# Mutations in a minibinder to a bacterial transposase IS200-like domain-containing protein

Target sequence: MGRVDAEQVIEVLRQAASQSLVHLHAVAVLSDHVHVVASFRPDSAISPFVRHVKSESARRINLMRGQVFQWARGYFIESLSREHVSAACAYVVSQHRRHPDRVPT

Starting binder sequence: VELLDYVKDGNVLVLYFLYPSGRPVALRLVRLPGGDLAFVMAMRPKRKDEVDEDNDDEIYEGIDRIMRRMIRRNFPPQ

This is the structural model for those sequences.
């Protein structure tokens, strides 16, 4: 997954979050995976957000590349506590430094 | 999708799911100040020769149903 692909994933994440009342805290897009720290209202569902992000980002990437791009099935998903939201954001943002070989180019 | 187990510790709720394919997964939810729930998700590109028999729509519907029930039970509205 290249840099232009990563930019499309981030744009789709922002659009989907706005449409689903999901708040994005942090996003890291690596060549081999994407991490998202987000929050939602307890009376809402997260699957419309996840479904939209996966389908629309794949659609955009396929249009740009002219080839089949697919996300692996499902989504999950790491531990988080109240104190860990800031740490998870820091961890997610630090993925480029920790895995420089996975940074999209 | 089945709920295998759950753990609640204060503002943290961890749900352990079993996908129809037999794959176990976890979802960790944290109640923030203000009442919203935080989570971390990951997505990865499918590998060329990867086979996955799970249906995403069936998984998502099952997860949402279980999550709604467990959130209401463990973080009831005031």
């Amino acid at each position: 997954m290249g840099r232009v692909d990563a930019e499309q994933v981030i744009e789709v994440l922002r659009q989907a979050a706005s449409q689903s009342l999901v708040h994005l805290h942090a996003v890291a897009v690596l060549s081999d995976h994407v991490h998202v720290v987000a929050s939602f209202r307890p009376d809402s569902a997260i699957s419309p957000f996840v479904r939209h992000v996966k389908s629309e980002s794949a659609r955009r990437i396929n249009l740009m590349r002219g080839q089949v791009f697919q996300w692996a099935r499902g989504y999950f998903i790491e531990s988080l506590s109240r104190e860990h939201v800031s740490a998870a954001c820091a961890y997610v943002v630090s993925q480029h430094r920790r895995h420089p070989d996975r940074v999209p180019t | 999708v089945e709920l295998l187990d759950y753990v609640k510790d204060g503002n943290v709720l961890v749900l352990y799911f079993l996908y129809p394919s037999g794959r176990p997964v976890a979802l960790r939810l944290v109640r923030l100040p203000g009442g919203d729930l935080a989570f971390v998700m990951a997505m990865r590109p499918k590998r060329k020769d990867e086979v996955d028999e799970d249906n995403d729509d069936e998984i998502y519907e099952g997860i949402d149903r279980i999550m709604r029930r467990m959130i209401r039970r463990n973080f009831p509205p005031q």

The site includes target strands H33–F40 and F76–L80, the helix spanning I46–K54 and nearby loops. Strand 4 of the 78-residue starting binder pairs with the first of these strands, while its helix lies against the target helix. All structures and effects on binding are computed estimates, not measurements. Each mutant is compared with the baseline, the best design so far.

## D36T and A38E

Binder loop residue D36 rests against target F40 and R41, while A38 in strand 4 grazes target A38, S39 and V85. With both mutations, binding is expected to fall sharply. E38 hydrogen-bonds to target H25 and S39, but T36 loses R41, and contacts with target F40 dwindle. The new bonds may not compensate for that looser packing.

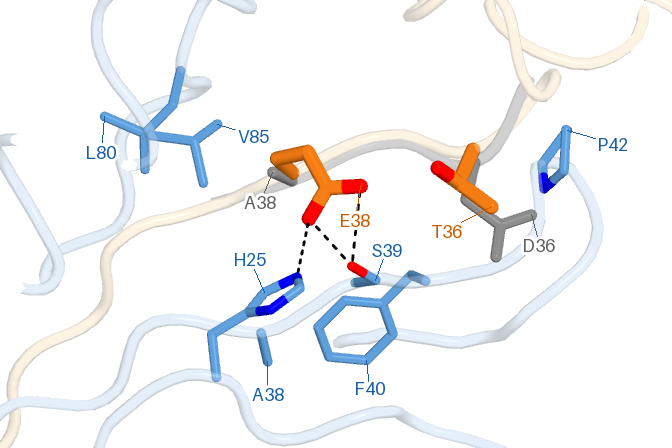
A38E and D36T near target H25, S39 and F40, with old side chains gray, new ones orange and target residues blue. The close-ups each come from a single predicted structure, whose polar contacts are dashed; the discussion ignores those that don't recur across predictions.

## R23S and M67L

R23 in binder strand 3 hydrogen-bonds to the backbone of target R73, and helix residue M67 contacts target F40 and I46. The model predicts essentially unaltered binding. S23 has no stable partner and L67 keeps only I46, suggesting that the lost contacts are dispensable. The baseline stands.

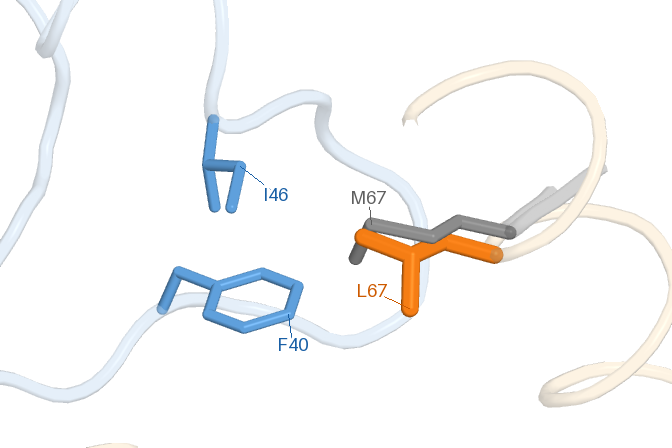
M67L with target F40 and I46.

## V40S and Y60L

Binder V40, in strand 4, touches target L80. Y60, in the helix, lies against target S47, V50, R51 and Y75 and hydrogen-bonds to S47 and K54. In this mutant, predicted binding appears enhanced, and it becomes the baseline. S40 only brushes target H35–V37 and L80, L60 retains packing with S47, V50 and R51, and binder F39 reaches target F49. Smaller side chains may let strand and helix settle more comfortably, though neither mutation is isolated.

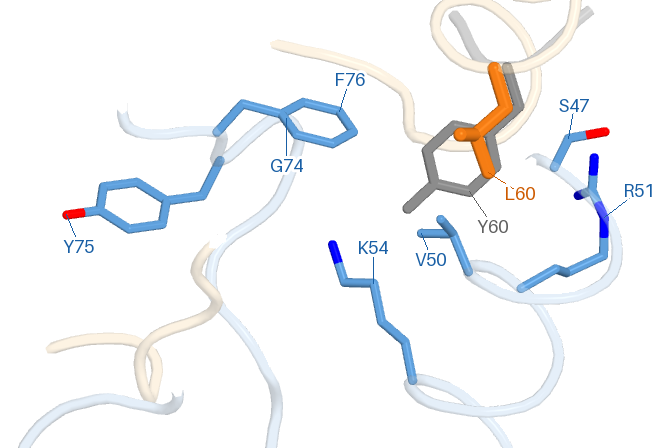
Y60L among target S47, V50, R51, K54 and Y75.

## V30I and M67R

V30 in binder strand 3 touches target V85, and M67 sits against target F40 and I46. The pair is predicted to be neutral for binding and is not retained. The binder shifts: I30 hydrogen-bonds through its backbone to target S79, and R67 bonds to the backbone of target P42 and S44. Lost packing around target F40 may offset these gains.

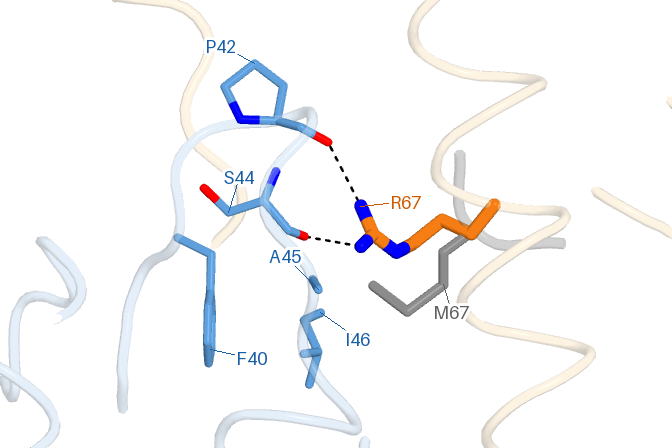
M67R beside target P42, S44 and I46.

## R44Y and L60E

Binder loop residue R44 contacts target H33 and shares a backbone hydrogen bond with A72; L60 meets target S47, V50 and R51. These mutations are a predicted setback for binding. Y44 keeps the backbone bond. E60 forms a salt bridge with target R51, but binder D57 loses its own, and the V50 contact disappears. The new charge may merely replace an existing pairing at the expense of hydrophobic packing.

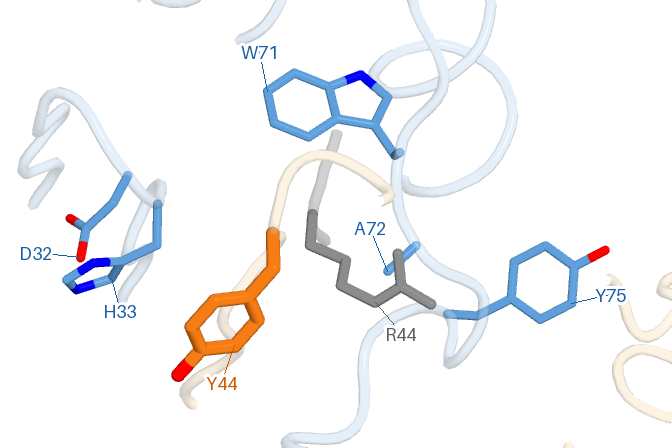
R44Y near target H33 and A72.

## R28M and D64N

R28 in binder strand 3 forms a salt bridge with target E78 and also contacts L80 and S81. Helix residue D64 hydrogen-bonds to target S47. Binding is expected to stay level, leaving the baseline unchanged. M28 makes no lasting contact and N64 simply rests on S47. New interactions of binder E61 with target R51, and binder R68 with target S44, may compensate.

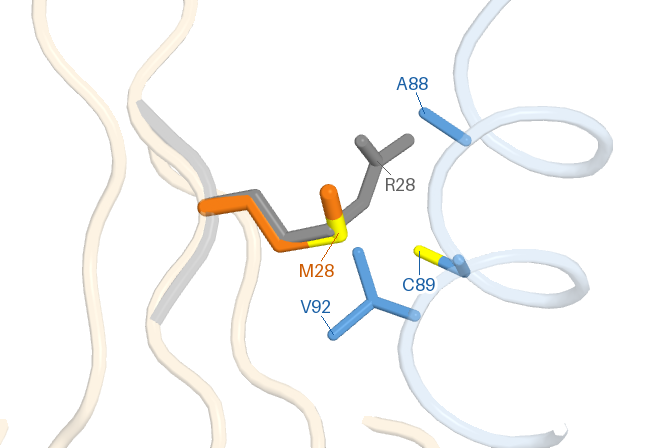
R28M, with the old binder superimposed on the new pose, near target A88, C89 and V92.

## V12T and S40D

V12 in binder strand 2 has no stable target contact, while S40 lightly touches target H35–V37 and L80. The model predicts impaired binding. T12 stays off the interface, and D40 grazes a largely nonpolar patch including target V37, I77 and V92. Placing a carboxylate there without a salt bridge is probably costly, although T12 could affect the binder's fold.

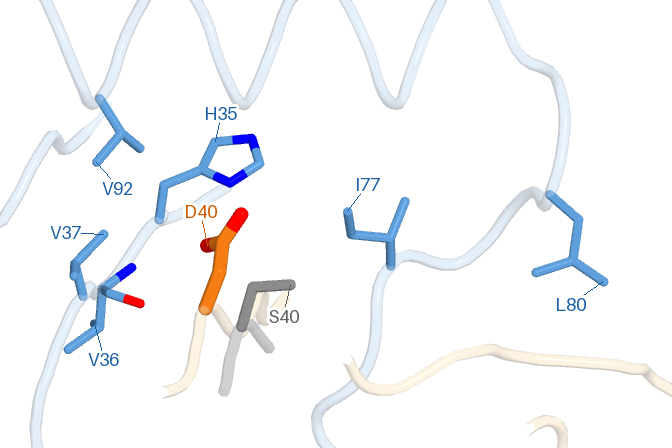
S40D near target H35, V37, I77 and V92.

## L37F and M67R

L37 in binder strand 4 pairs with the backbone of target F40 and contacts F40 and P42; M67 touches target F40 and I46. With these mutations, predicted binding appears stronger. This mutant becomes the baseline, carrying V40S and Y60L with it. F37 keeps the backbone bond and P42 contact, while R67 bonds to the backbone of target S44.

The binder shifts, and its strand 4 now pairs with target F76–L80 as well as the original strand. M67R gave no net gain alongside V30I, so the benefit plausibly depends on F37, alone or together with R67.

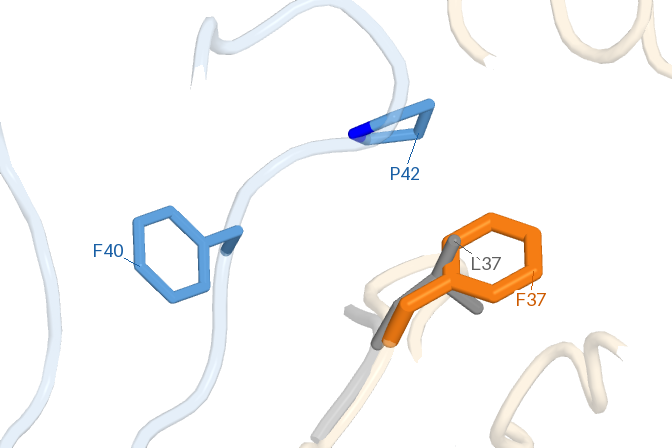
L37F with target F40 and P42.

## L32Y and S40L

Binder loop residue L32 leans on target R82. S40 now hydrogen-bonds to target H35, pairs with the E78 backbone and touches L80. The combination is predicted to be strongly detrimental to binding. Y32 adds contact with target V85, and L40 adds F76 but loses the H35 bond. Despite the extra packing, leucine may be too bulky for a position between paired strands; Y32 may also contribute.

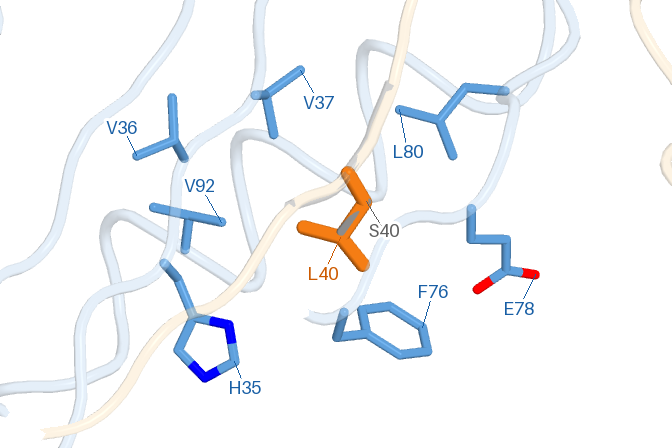
S40L among target H35, F76, E78 and L80.

## L32P and D36N

In the same binder loop, L32 contacts target R82 and D36 contacts target F40 and R41. These mutations are a large predicted setback. P32 loses touch with the target, while N36 keeps both neighbors. Proline may distort the loop, and asparagine removes a negative charge that could complement target R41.

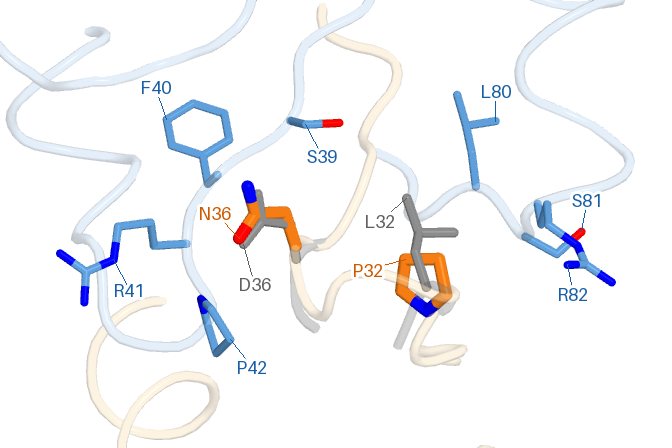
D36N and L32P near target F40, R41 and R82.

## F39N and R68D

F39 in binder strand 4 nestles among target F40, I46 and I77–S79, and helix residue R68 lies along target D43–A45. Binding is expected to decrease greatly. N39 keeps its backbone bond to target A38 but packs only against I77, and D68 touches only A45. Both are plausible liabilities: one vacates a hydrophobic pocket, and the other puts a negative charge near target D43.

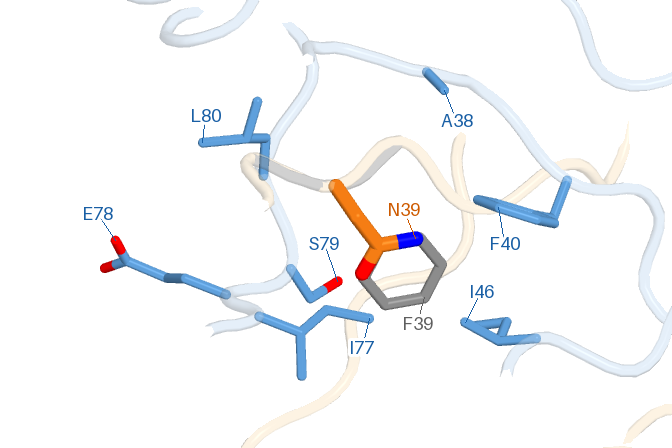
F39N among target F40, I46 and I77.

## F37M and E61L

Binder F37 pairs with the backbone of target F40 and rests on P42, while helix residue E61 forms a salt bridge with target R51. The model predicts little change in binding, and the baseline stays. M37 reproduces the phenylalanine's contacts, and L61 trades the salt bridge for packing against target S47 and P48. Neither the ring nor that charge pair seems essential.

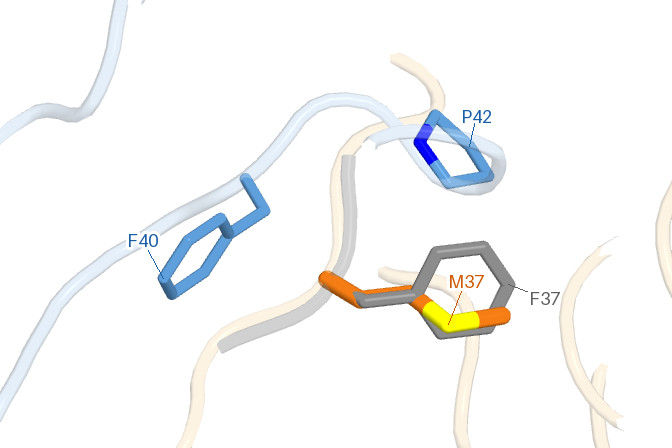
F37M with target F40 and P42.

## L32S and A38R

Binder L32 touches target R82, and binder A38 shares a backbone bond with target L80. In this mutant, predicted binding appears diminished. S32 loses its contact. R38 keeps the backbone bond and reaches target S39 and V85, but binder D36 loses target F40. As with A38E, a long charged side chain may disturb the adjacent loop, though the second mutation confounds both cases.

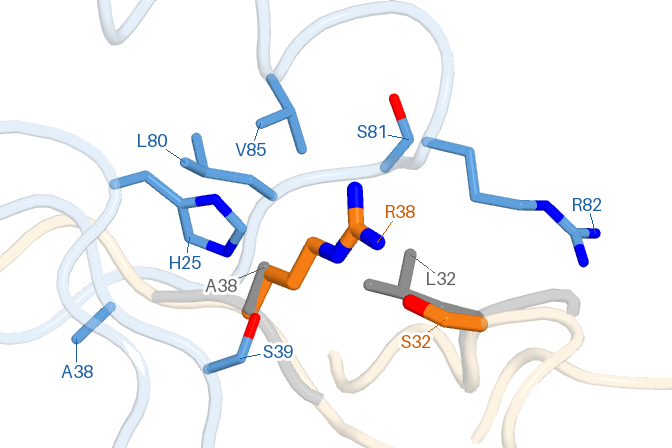
A38R and L32S near target S39, L80, R82 and V85.

## F37I and R68M

Binder F37 sits against target P42, and R68 runs along target D43–A45. The pair is predicted to be severely detrimental. I37 adds packing with target F40, whereas M68 loses D43. Binder V30, L32 and A38 also lose their links to target S79, R82 and L80, respectively. Branched isoleucine may seat the strand differently from phenylalanine or methionine, or the missing positive charge at 68 may be responsible.

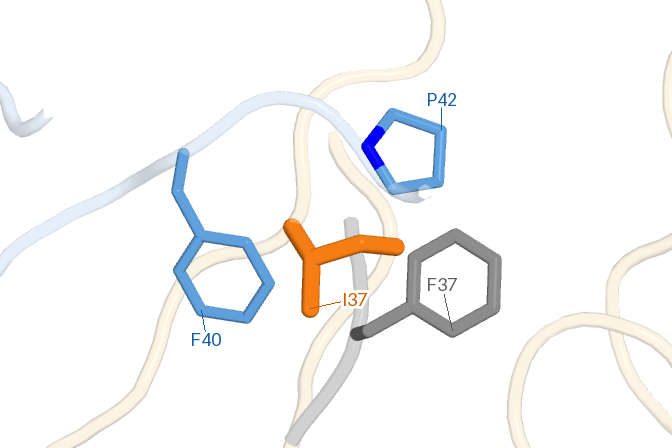
F37I with target F40 and P42.

## D36N and F37H

Binder D36 contacts target F40 and R41, and its neighbor F37 covers target P42. Together, the mutations are a major predicted setback. N36 loses R41, while H37 keeps the existing contacts with a more polar ring. These small differences explain little, but every mutant replacing D36 fares much worse, hinting that its charge or loop geometry matters.

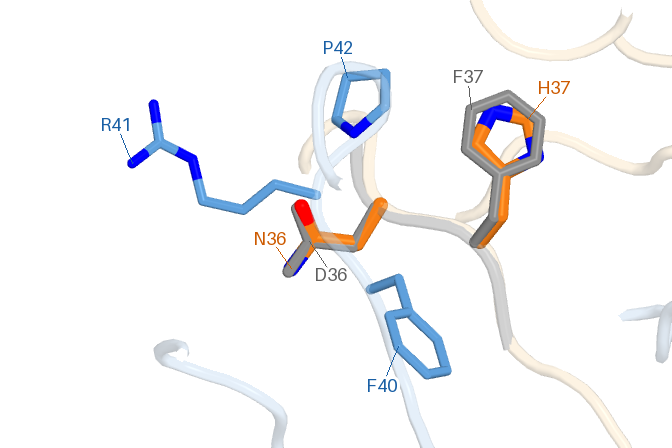
F37H and D36N beside target F40, R41 and P42.

## D64S and R68Q

Binder D64 touches target A45–S47 and hydrogen-bonds to the backbone of I46 and S47, at the start of the target helix. R68 lies along target D43–A45. Binding is expected to decrease. S64 keeps those bonds with less packing, Q68 bonds to the D43 backbone, and binder R67 loses its bond to target S44. Since D64N was tolerated in an earlier baseline and every R68 replacement accompanies a decline, the arginine is the likelier loss.

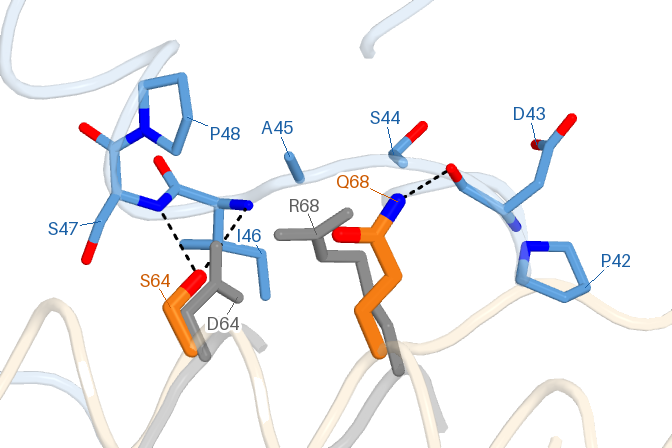
D64S and R68Q along target D43–S47.

## L29V and F39M

L29 in binder strand 3 grazes target S79, and F39 occupies the pocket formed by target F40, I46 and I77–S79. The model predicts roughly unaltered binding, so the baseline is kept. V29 remains peripheral, and M39 preserves the pocket contacts except E78. Unlike asparagine, methionine seems large and hydrophobic enough to substitute.

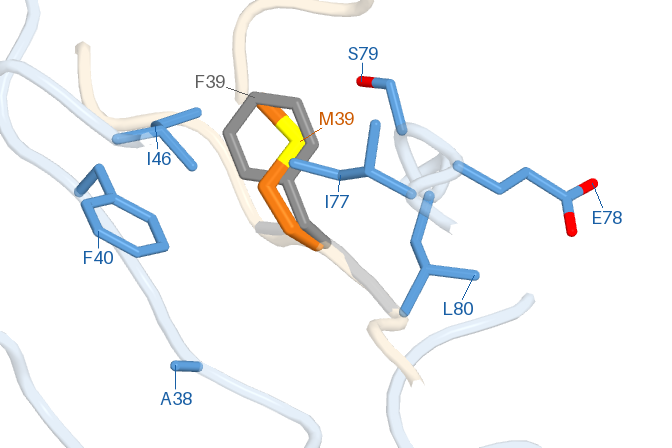
F39M among target F40, I46, I77 and S79.

## The final design and what the target favors

The best design carries L37F, V40S, Y60L and M67R. Its predicted binding is far better than that of the start, and its interface is modelled with confidence.

Final binder sequence: VELLDYVKDGNVLVLYFLYPSGRPVALRLVRLPGGDFAFSMAMRPKRKDEVDEDNDDEILEGIDRIRRRMIRRNFPPQ

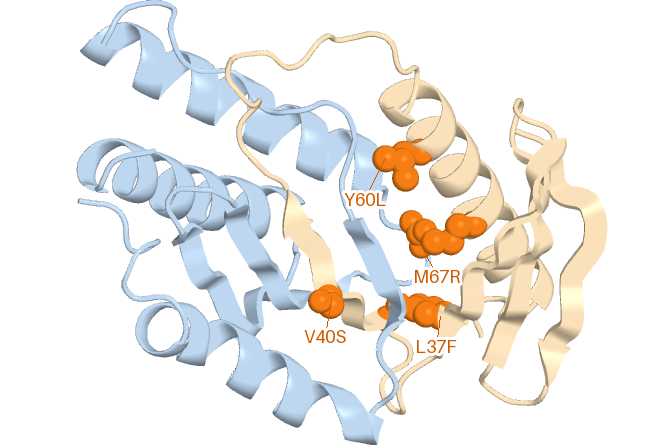
The final complex, with the target pale blue, the binder pale orange and side chains that differ from the start as orange spheres.

The predictions favor a binder strand, residues 37–43, that pairs with target V34–F40 on one side and F76–L80 on the other. Because the mutations come in pairs, individual preferences remain inferences. Phenylalanine or methionine suits binder position 37, against target P42, and position 39, among target F40, I46 and I77. Small, uncharged residues suit the neighboring positions: alanine at 38 and serine at 40, beside target H35. The preceding binder loop does best with L32 against target R82 and D36 beside target R41.

On the binder helix, the predictions favor leucine at 60 against target G74 and Y75, aspartate at 64 capping the target helix, and arginines at 67 and 68 along target D43–I46. Binder positions 23, 28, 29 and 61 appear more tolerant in the baselines tested.

Changes to avoid, on these predictions, are long charged side chains at binder position 38, aspartate or leucine at 40, asparagine at 39, isoleucine or histidine at 37, glutamate at 60, and replacement of L32, D36 or R68. Extra hydrogen bonds or packing contacts do not by themselves signal better predicted binding.